# Reading an interface on a pyrimidine dimer DNA glycosylase

The target is a pyrimidine dimer DNA glycosylase from a virus of the unclassified Caudoviricetes, an enzyme family that starts the repair of UV-damaged DNA. The binder is a nanobody. Every structure here is computed, and every effect on binding is a prediction that may be mistaken.

Target sequence: MTRINVVPASDLSQKELGGEWKELPRTFTLIKARVAKGQLPCDIKAPSEYVLGKGHVMFFFTRVKYLVDRYTELCNEMLNRGYKPNLEMFNDIIDDVESCIPLAWWGDYTPTASAIEMNVQRMIDNGTR

Starting design: QVQLVQSGGGLVQAGGSLRLSCAASVRLSDIRVMGWYRQAPGKQRELVADINRDSRTHYADSGKGRFTISRDNAKNTVYLQMNRLKPEDTAVYYCHALVSFDPNDQAWGQGTQVTVSS

Backbone model:
């Protein structure tokens, strides 16, 4: 299960931060697999908005700029808290994403108030808040 | 709607060069990403190269080092320079514009045949 948060990384609990850090790279792997199959961004049948459950990860498949910025934000937050994230792995993942994923997939995303509320409610429901 | 008109292409001997052109009906500064795709018979369409408004480029491995994508904002035109062509480059080449990152906000050129004889 891959979860991508839209609240600031500084607002995450330790469990939430560690979970997202561990899981977010799987989204890059899924996107690269689609690219390798010859799929185009227009082939992605994703929800039009941030959602929970089915379609959650697919919403981000064409928003690679957001995912890269998010992964970087998570890394910086872990460093700010005095944790020791694997920086070599981080750099390798970012370099690979920049090398493998065409520019047409590099969309951005600005979280809406509704998306933020939904994200916070999911964390409450999961008992991490 | 953005219209894309392609020119160039044709038959060329292996080792030769071709330059493909794609003229847009709007300013290139209004288009987030322009790209070149190709489709050989019996294969899925694949990216060759794309370029964004900041002139950053990305190349698929198959043409890296041989192909160059470029843009001319004054002419509203994107180019694909293809050098050291191989028979494996034989395909229909399509220009693509992603006007915004909404997947419904895009346009395709009409396609042009490139045939590389051995």
């Amino acid at each position: 299960m891959t979860r991508i948060n839209v609240v600031p990384a500084s607002d995450l609990s330790q469990k939430e931060l560690g979970g997202e850090w561990k899981e977010l790279p799987r989204t890059f792997t899924l996107i690269k697999a689609r690219v390798a199959k010859g799929q185009l961004p227009c082939d992605i049948k994703a929800p039009s908005e941030y959602v929970l459950g089915k379609g959650h990860v697919m919403f981000f498949f064409t928003r690679v700029k957001y995912l890269v910025d998010r992964y970087t934000e998570l890394c910086n937050e872990m460093l700010n808290r005095g944790y020791k994230p694997n920086l070599e792995m981080f750099n390798d993942i970012i370099d690979d994403v920049e090398s493998c994923i065409p520019l047409a997939w590099w969309g951005d995303y600005t979280p809406t108030a509704s998306a933020i509320e939904m994200n916070v409610q999911r964390m409450i429901d999961n008992g991490t808040r | 709607q953005v219209q894309l008109v392609q020119s160039g292409g044709g038959l060329v001997q292996a080792g030769g060069s071709l330059r493909l052109s794609c003229a847009a009906s709007v300013r290139l500064s209004d288009i987030r990403v322009m790209g070149w795709y190709r489709q050989a018979p019996g294969k899925q369409r694949e990216l060759v190269a794309d370029i964004n408004r900041d002139s950053r480029t990305h190349y698929a491995d198959s043409g890296k080092g041989r192909f160059t994508i470029s843009r001319d904002n004054a002419k509203n035109t994107v180019y694909l320079q293809m050098n050291r062509l191989k028979p494996e480059d034989t395909a229909v080449y399509y220009c693509h514009a992603l006007v915004s990152f909404d997947p419904n906000d895009q346009a395709w050129g009409q396609g042009t045949q490139v045939t590389v004889s051995s």

## How the starting design sits

Where does the nanobody touch its target? Much of the contact falls on one stretch, C100 to G107. From the binder's CDR1, V33 rests on the target's L103 and A104. From CDR2, D50, N52 and H58 reach P102, L103 and C100. From CDR3, L98 and F101 cover A104, W106 and G107, while P103 and Q106 meet C42. The framework joins in: Y37 and W108 lie against the target's L40, and L47 against P102.

Each mutant is compared with the baseline, the best design so far. A change is carried forward only if it is predicted to beat that baseline.

## D50N

D50, in CDR2, touches the target's P102 and L103, and its side chain hydrogen-bonds to the backbone of L103 and A104. What happens if asparagine, nearly the same size but uncharged, takes its place?

A large predicted loss, so D50 stays. The model no longer settles on a placement it trusts, which leaves no new contacts to read. Since size and polarity barely change, the missing negative charge is the likely reason.

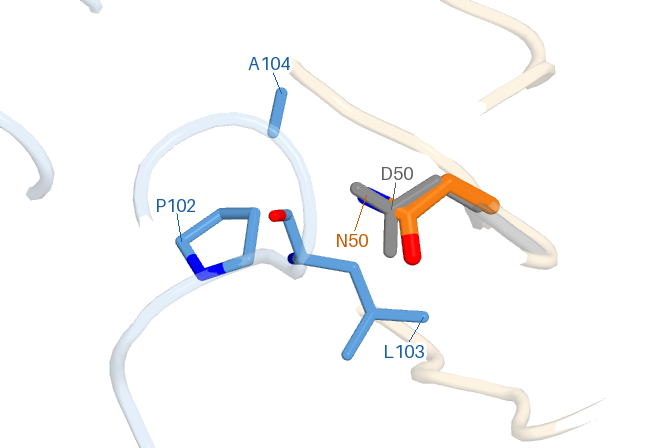
D50N in close-up, with the old side chain gray, the new one orange and the target's P102, L103 and A104 blue, laid onto the baseline's pose. Only one of the repeated predictions is pictured each time, with dashes for its possible hydrogen bonds; some don't hold up in repeat predictions, and the text doesn't count them.

## D50G

Now take the side chain away altogether. D50 still has its contacts with P102 and L103 and its hydrogen bonds to the target's backbone; can glycine manage without them?

The mutant is predicted to be severely damaging, and the baseline is unchanged. Again no reliable placement emerges. Glycine has no side chain with which to replace either the charge or the hydrogen bonds, and that probably explains the loss.

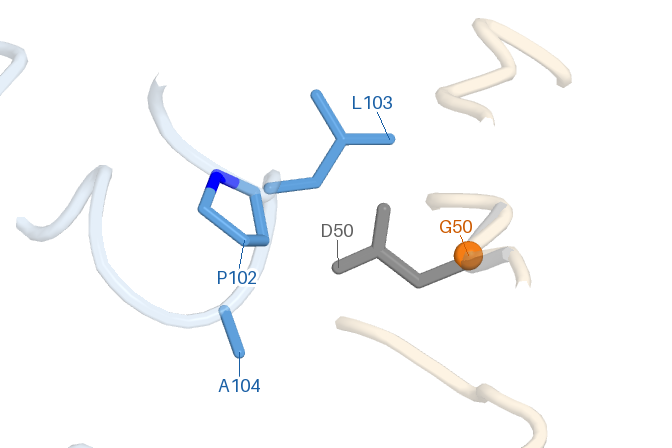
D50G laid onto the baseline's pose, with the target's P102, L103 and A104.

## D50P

Would proline do at the same spot? It is compact and nonpolar, and it would replace an aspartate that both touches P102 and L103 and hydrogen-bonds to the backbone of L103 and A104.

This change is expected to hurt badly, and it is dropped. The predicted complex loses its definition. Proline's side chain can touch a neighbor but cannot form a hydrogen bond, so the likely cost is the polar half of what D50 does.

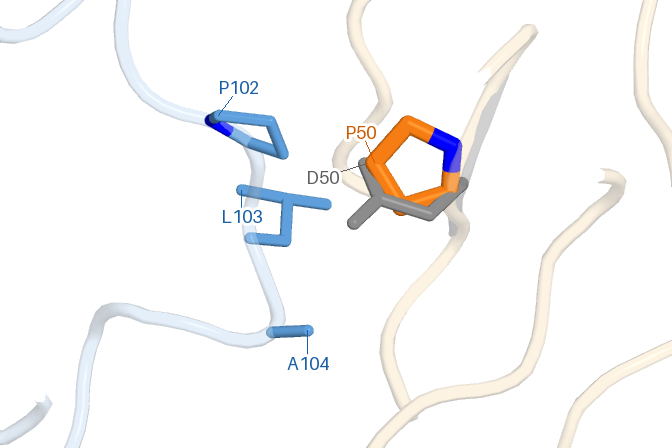
D50P laid onto the baseline's pose, beside the target's P102, L103 and A104.

## L98H

Move to CDR3, where L98 lies against the target's A104. What if this greasy side chain becomes histidine, which is polar and aromatic?

The mutant is predicted to be tolerated: it comes out level with the baseline, which keeps L98. H98 holds on to A104 and adds the target's P41, while F101 gives up its contacts with A104 and W106. Perhaps the gain and the losses roughly cancel.

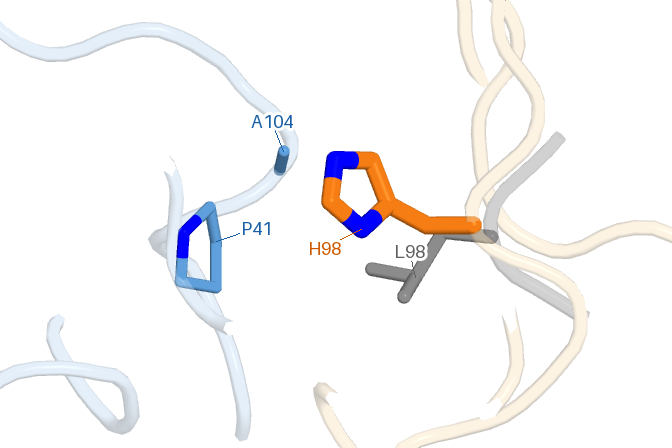
L98H in close-up, with the target's P41 and A104.

## H58S

H58, at the far end of CDR2, touches three target residues: C100, P102 and L103. Can serine, small and polar, hold that ground?

A large loss is predicted, and H58 remains. The mutant yields no dependable pose, so its contacts cannot be listed. Serine is much smaller than histidine and has no ring, so it probably covers too little of this surface.

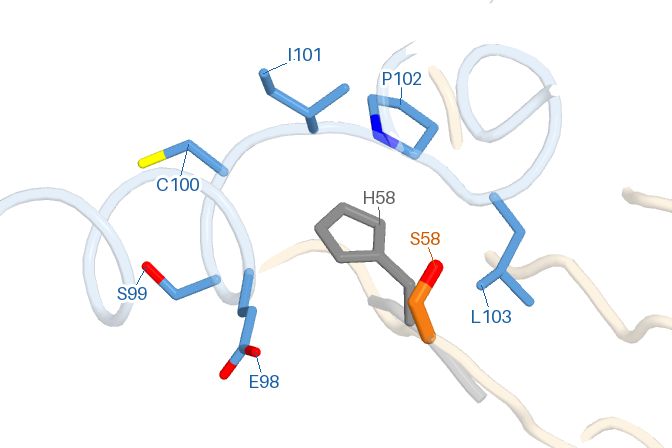
H58S in close-up, with target residues E98 through L103.

## D50F

Return to D50, with its contacts to P102 and L103 and its hydrogen bonds to the backbone of L103 and A104. The target's surface here is partly greasy, so might a large aromatic side chain suit it better?

It is expected to hurt, and by a wide margin; the baseline stands. The model finds no convincing arrangement. Phenylalanine brings bulk and greasiness but neither charge nor hydrogen bonding, which suggests that extra hydrophobic surface does not make up for them.

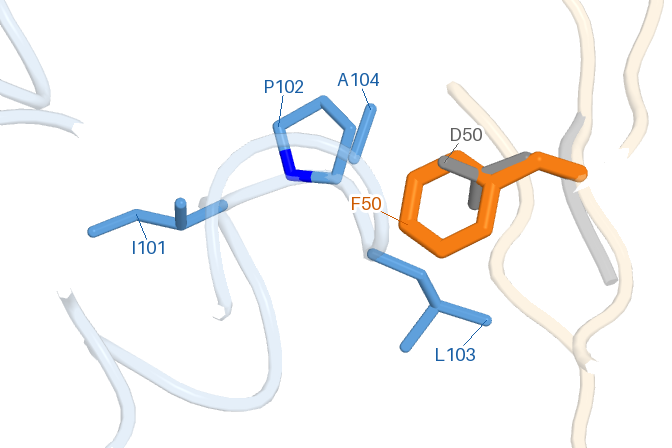
D50F laid onto the baseline's pose, near the target's I101, P102, L103 and A104.

## V33F

V33, in CDR1, sits against the target's L103 and A104. Phenylalanine is hydrophobic too, only much larger. Does more surface mean more contact?

The prediction is strongly damaging, and V33 is kept. No trustworthy placement survives the change. Both residues are greasy, so size is the likelier problem: the space beside L103 and A104 may not admit a bulky ring.

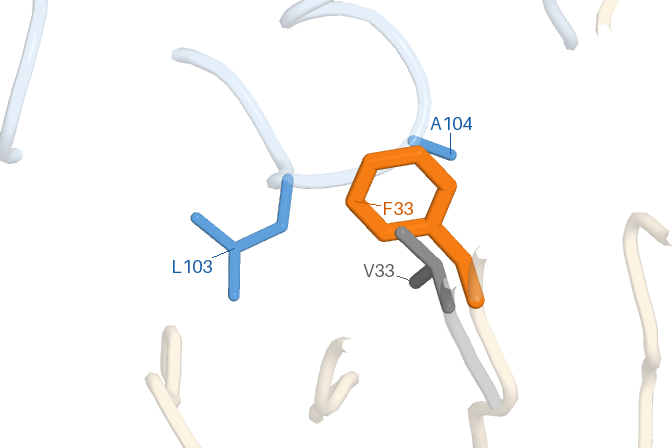
V33F in close-up, with the target's L103 and A104.

## F101L

In CDR3, F101 touches the target's A104, W106 and G107. Leucine would keep the position hydrophobic but remove the ring. Is greasiness enough?

There is a large predicted loss, and F101 stays. The modelled pose becomes unreliable, so there are no new contacts to compare. Because leucine is hydrophobic as well, lost greasiness is a poor explanation, and the contacts offer no better one.

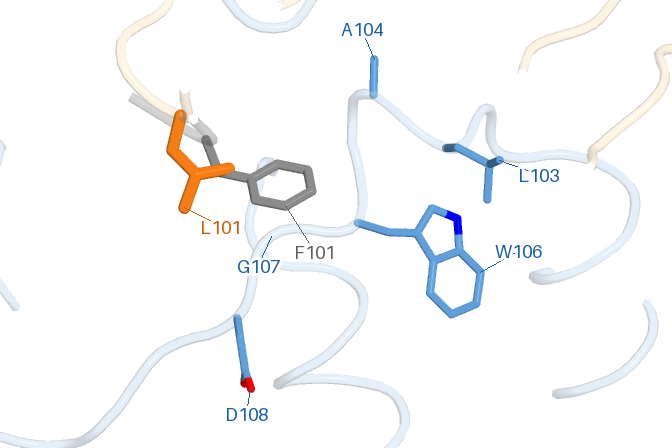
F101L in close-up, with the target's L103, A104, W106, G107 and D108.

## N52D

N52, in CDR2, touches the target's L103. Aspartate is almost the same shape but carries a negative charge. Should that matter against a leucine?

It is predicted to be advantageous, so D52 joins the baseline. Yet D52 touches L103 just as N52 did, and nothing else in the interface is seen to move. The added charge is the obvious difference, but the contacts do not show how it would help.

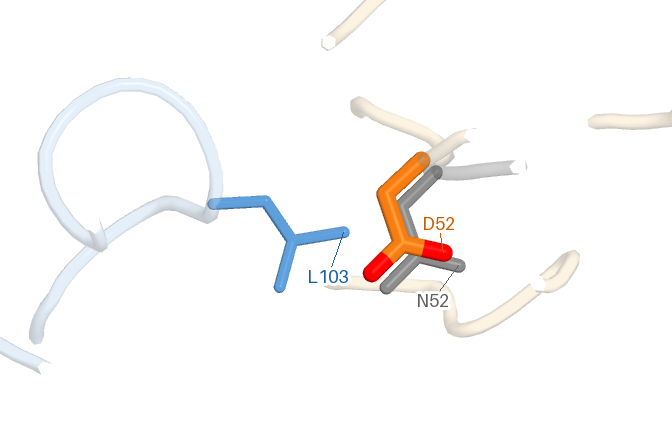
N52D in close-up, with the target's L103.

## R53N

Next door, R53 has no steady contact with the target at all. Can swapping it for asparagine, shorter and uncharged, make any difference?

A predicted gain follows, and N53 is carried forward beside D52. N53 makes no steady contact either. Elsewhere, the binder's P103 picks up the target's T62 and F101 lets go of A104. These shifts lie in CDR3, away from the change itself, so the reason stays open.

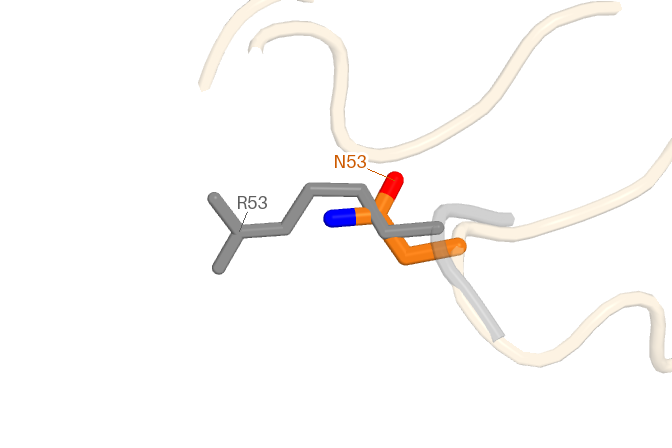
R53N in close-up, where no target residue is near enough to be drawn.

## L98V

L98 still rests on the target's A104. Valine is also hydrophobic, but slightly smaller. Will the interface notice?

This one is expected to hurt, though the pose survives, and L98 is retained. V98 keeps A104, but the binder's P103 loses both C42 and T62. Valine's smaller bulk may support this part of CDR3 less well.

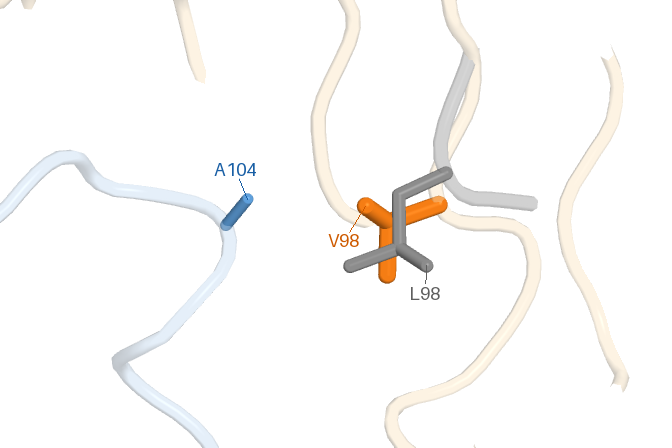
L98V in close-up, with the target's A104.

## D50S

D50's role is unchanged in the current baseline: contact with P102 and L103, and hydrogen bonds to the backbone of L103 and A104. Serine is small and uncharged, yet it can hydrogen-bond. Could that be sufficient?

The predicted loss is large, and the change is rejected. The model cannot place the mutant with any assurance. Serine is polar but shorter and neutral, so polarity alone seems not to replace aspartate's charge and reach.

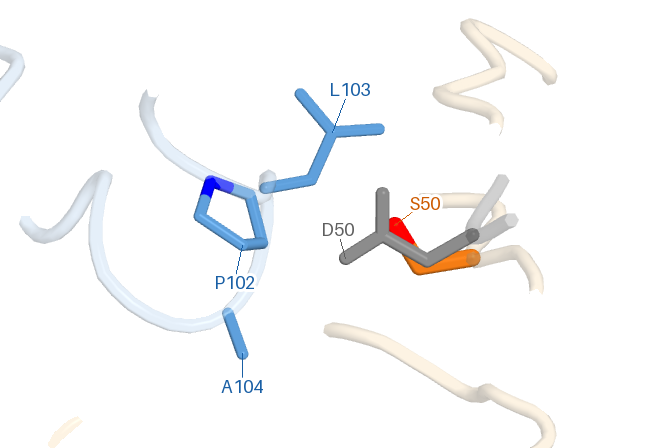
D50S in close-up, with the target's P102, L103 and A104.

## F101M

In the current baseline F101 touches the target's W106 and G107. Methionine is hydrophobic, flexible and ringless. How does it compare with the phenylalanine?

The mutant is predicted to be advantageous, and M101 enters the baseline with D52 and N53. M101 keeps G107 and exchanges W106 for R63, while P103 gives up T62. Methionine's flexibility may let it settle differently, but the contact count hardly explains a gain. Leucine failed here in an earlier baseline, so the two results are not a clean comparison.

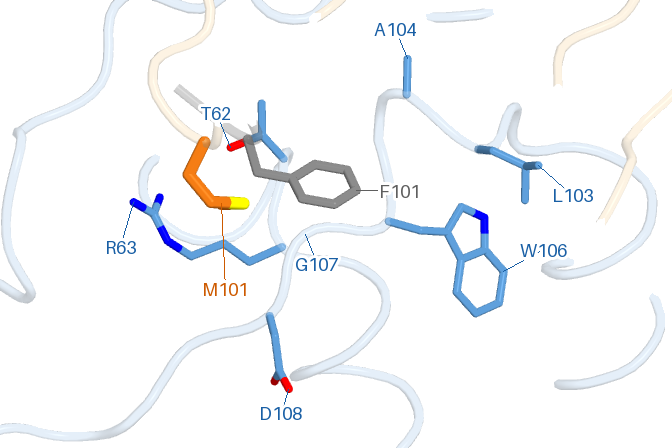
F101M in close-up, with target residues including T62, R63, W106, G107 and D108.

## M101D

M101 now touches the target's R63 and G107. What if this greasy side chain gives way to a short, negatively charged one?

No real change is predicted, so M101 stays. D101 keeps G107, loses R63 and hydrogen-bonds to the backbone of D108. Around it, the binder's R32 gains a hydrogen bond to the backbone of W106, P103 regains T62, and H58 trades I101 for C100. New polar contacts may be offsetting lost hydrophobic ones.

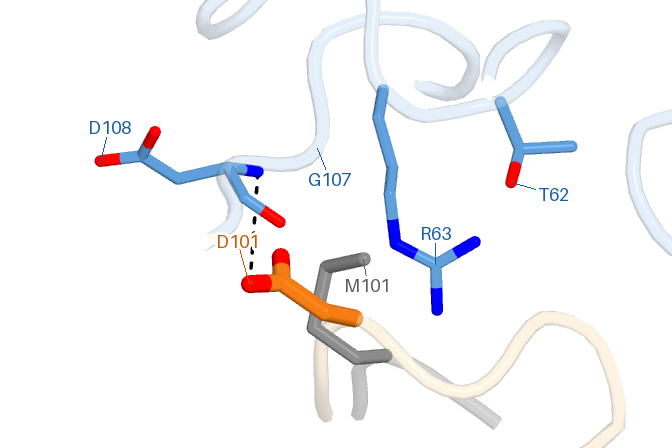
M101D in close-up, with the target's T62, R63, G107 and D108.

## D52N

D52 touches the target's L103. Put asparagine back, now that N53 and M101 are present: does the charge still count?

The change is predicted to be neutral, and D52 remains by default. N52 makes the same contact with L103. The benefit of D52 may therefore depend on its surroundings, or be less certain than it first seemed.

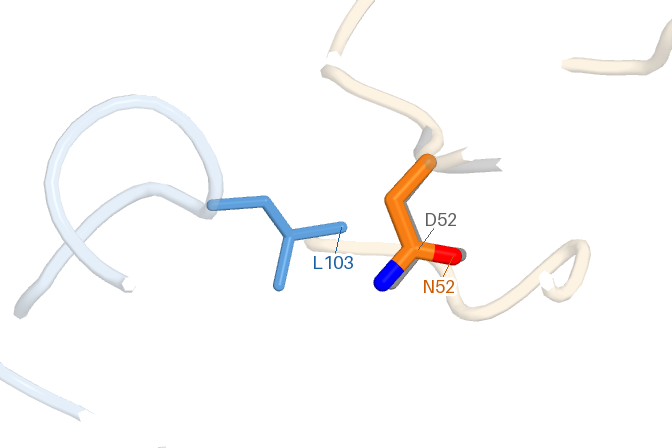
D52N in close-up, with the target's L103.

## V33F once more

V33 still sits on the target's L103 and A104, but its neighbors have changed. Does phenylalanine fit in this newer baseline?

It is expected to hurt greatly, and V33 is kept. Once more the pose dissolves. The same result in two settings strengthens the inference that the ring is too large here.

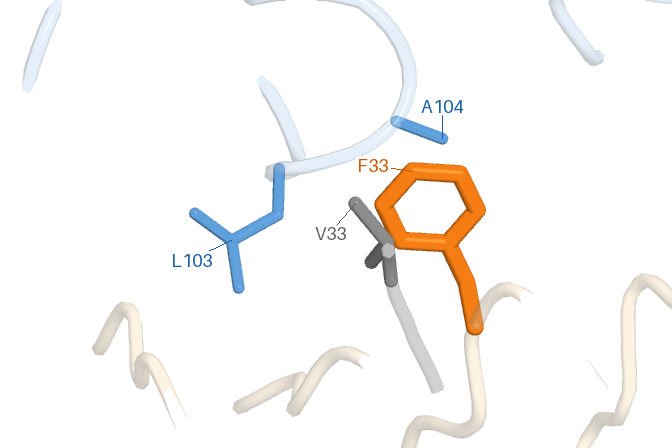
V33F in the newer baseline, with the target's L103 and A104.

## D50A

D50 keeps its contacts with P102 and L103 and its hydrogen bonds to the backbone of L103 and A104. What remains if alanine trims it to a small nonpolar stub?

A large predicted loss, and D50 stays. No credible placement is found. Alanine offers neither charge nor a side-chain hydrogen bond, the likely reason for the failure.

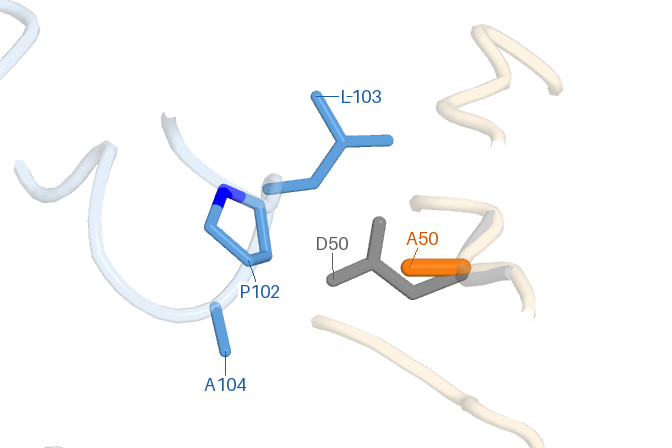
D50A laid onto the baseline's pose, with the target's P102, L103 and A104.

## The best design

The overall best is the starting design with N52D+R53N+F101M, a large predicted gain over the start.

Final design: QVQLVQSGGGLVQAGGSLRLSCAASVRLSDIRVMGWYRQAPGKQRELVADIDNDSRTHYADSGKGRFTISRDNAKNTVYLQMNRLKPEDTAVYYCHALVSMDPNDQAWGQGTQVTVSS

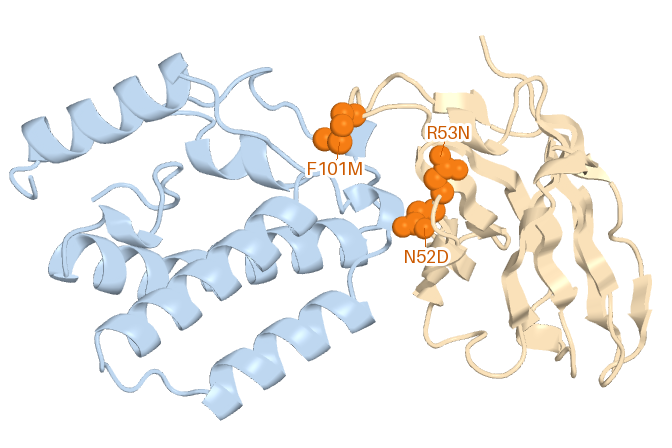
The whole final complex, target pale blue and binder pale orange, with the side chains that differ from the start as orange spheres.

## What this target wants from a binder

What do the predictions favor? First, an aspartate at position 50, facing the target's P102, L103 and A104. Asparagine, serine, glycine, alanine, proline and phenylalanine all fail there, so a negative charge that can also hydrogen-bond looks essential; avoid neutral replacements.

Beside it, position 33 favors a compact hydrophobic residue such as valine against L103 and A104, and phenylalanine is best avoided. Position 58 favors histidine over serine, across the surface from S99 to L103.

Position 98 favors leucine over valine against A104, though histidine is tolerated. At position 101, near R63 and G107, methionine is favored and aspartate does about as well. Leucine fared badly there, but only in the starting design, so no simple rule about greasiness holds.

Position 52 accepts aspartate or asparagine over L103, with aspartate helping in one setting and neutral in another. At position 53, asparagine is favored over arginine without touching the target, for reasons the contacts leave unexplained.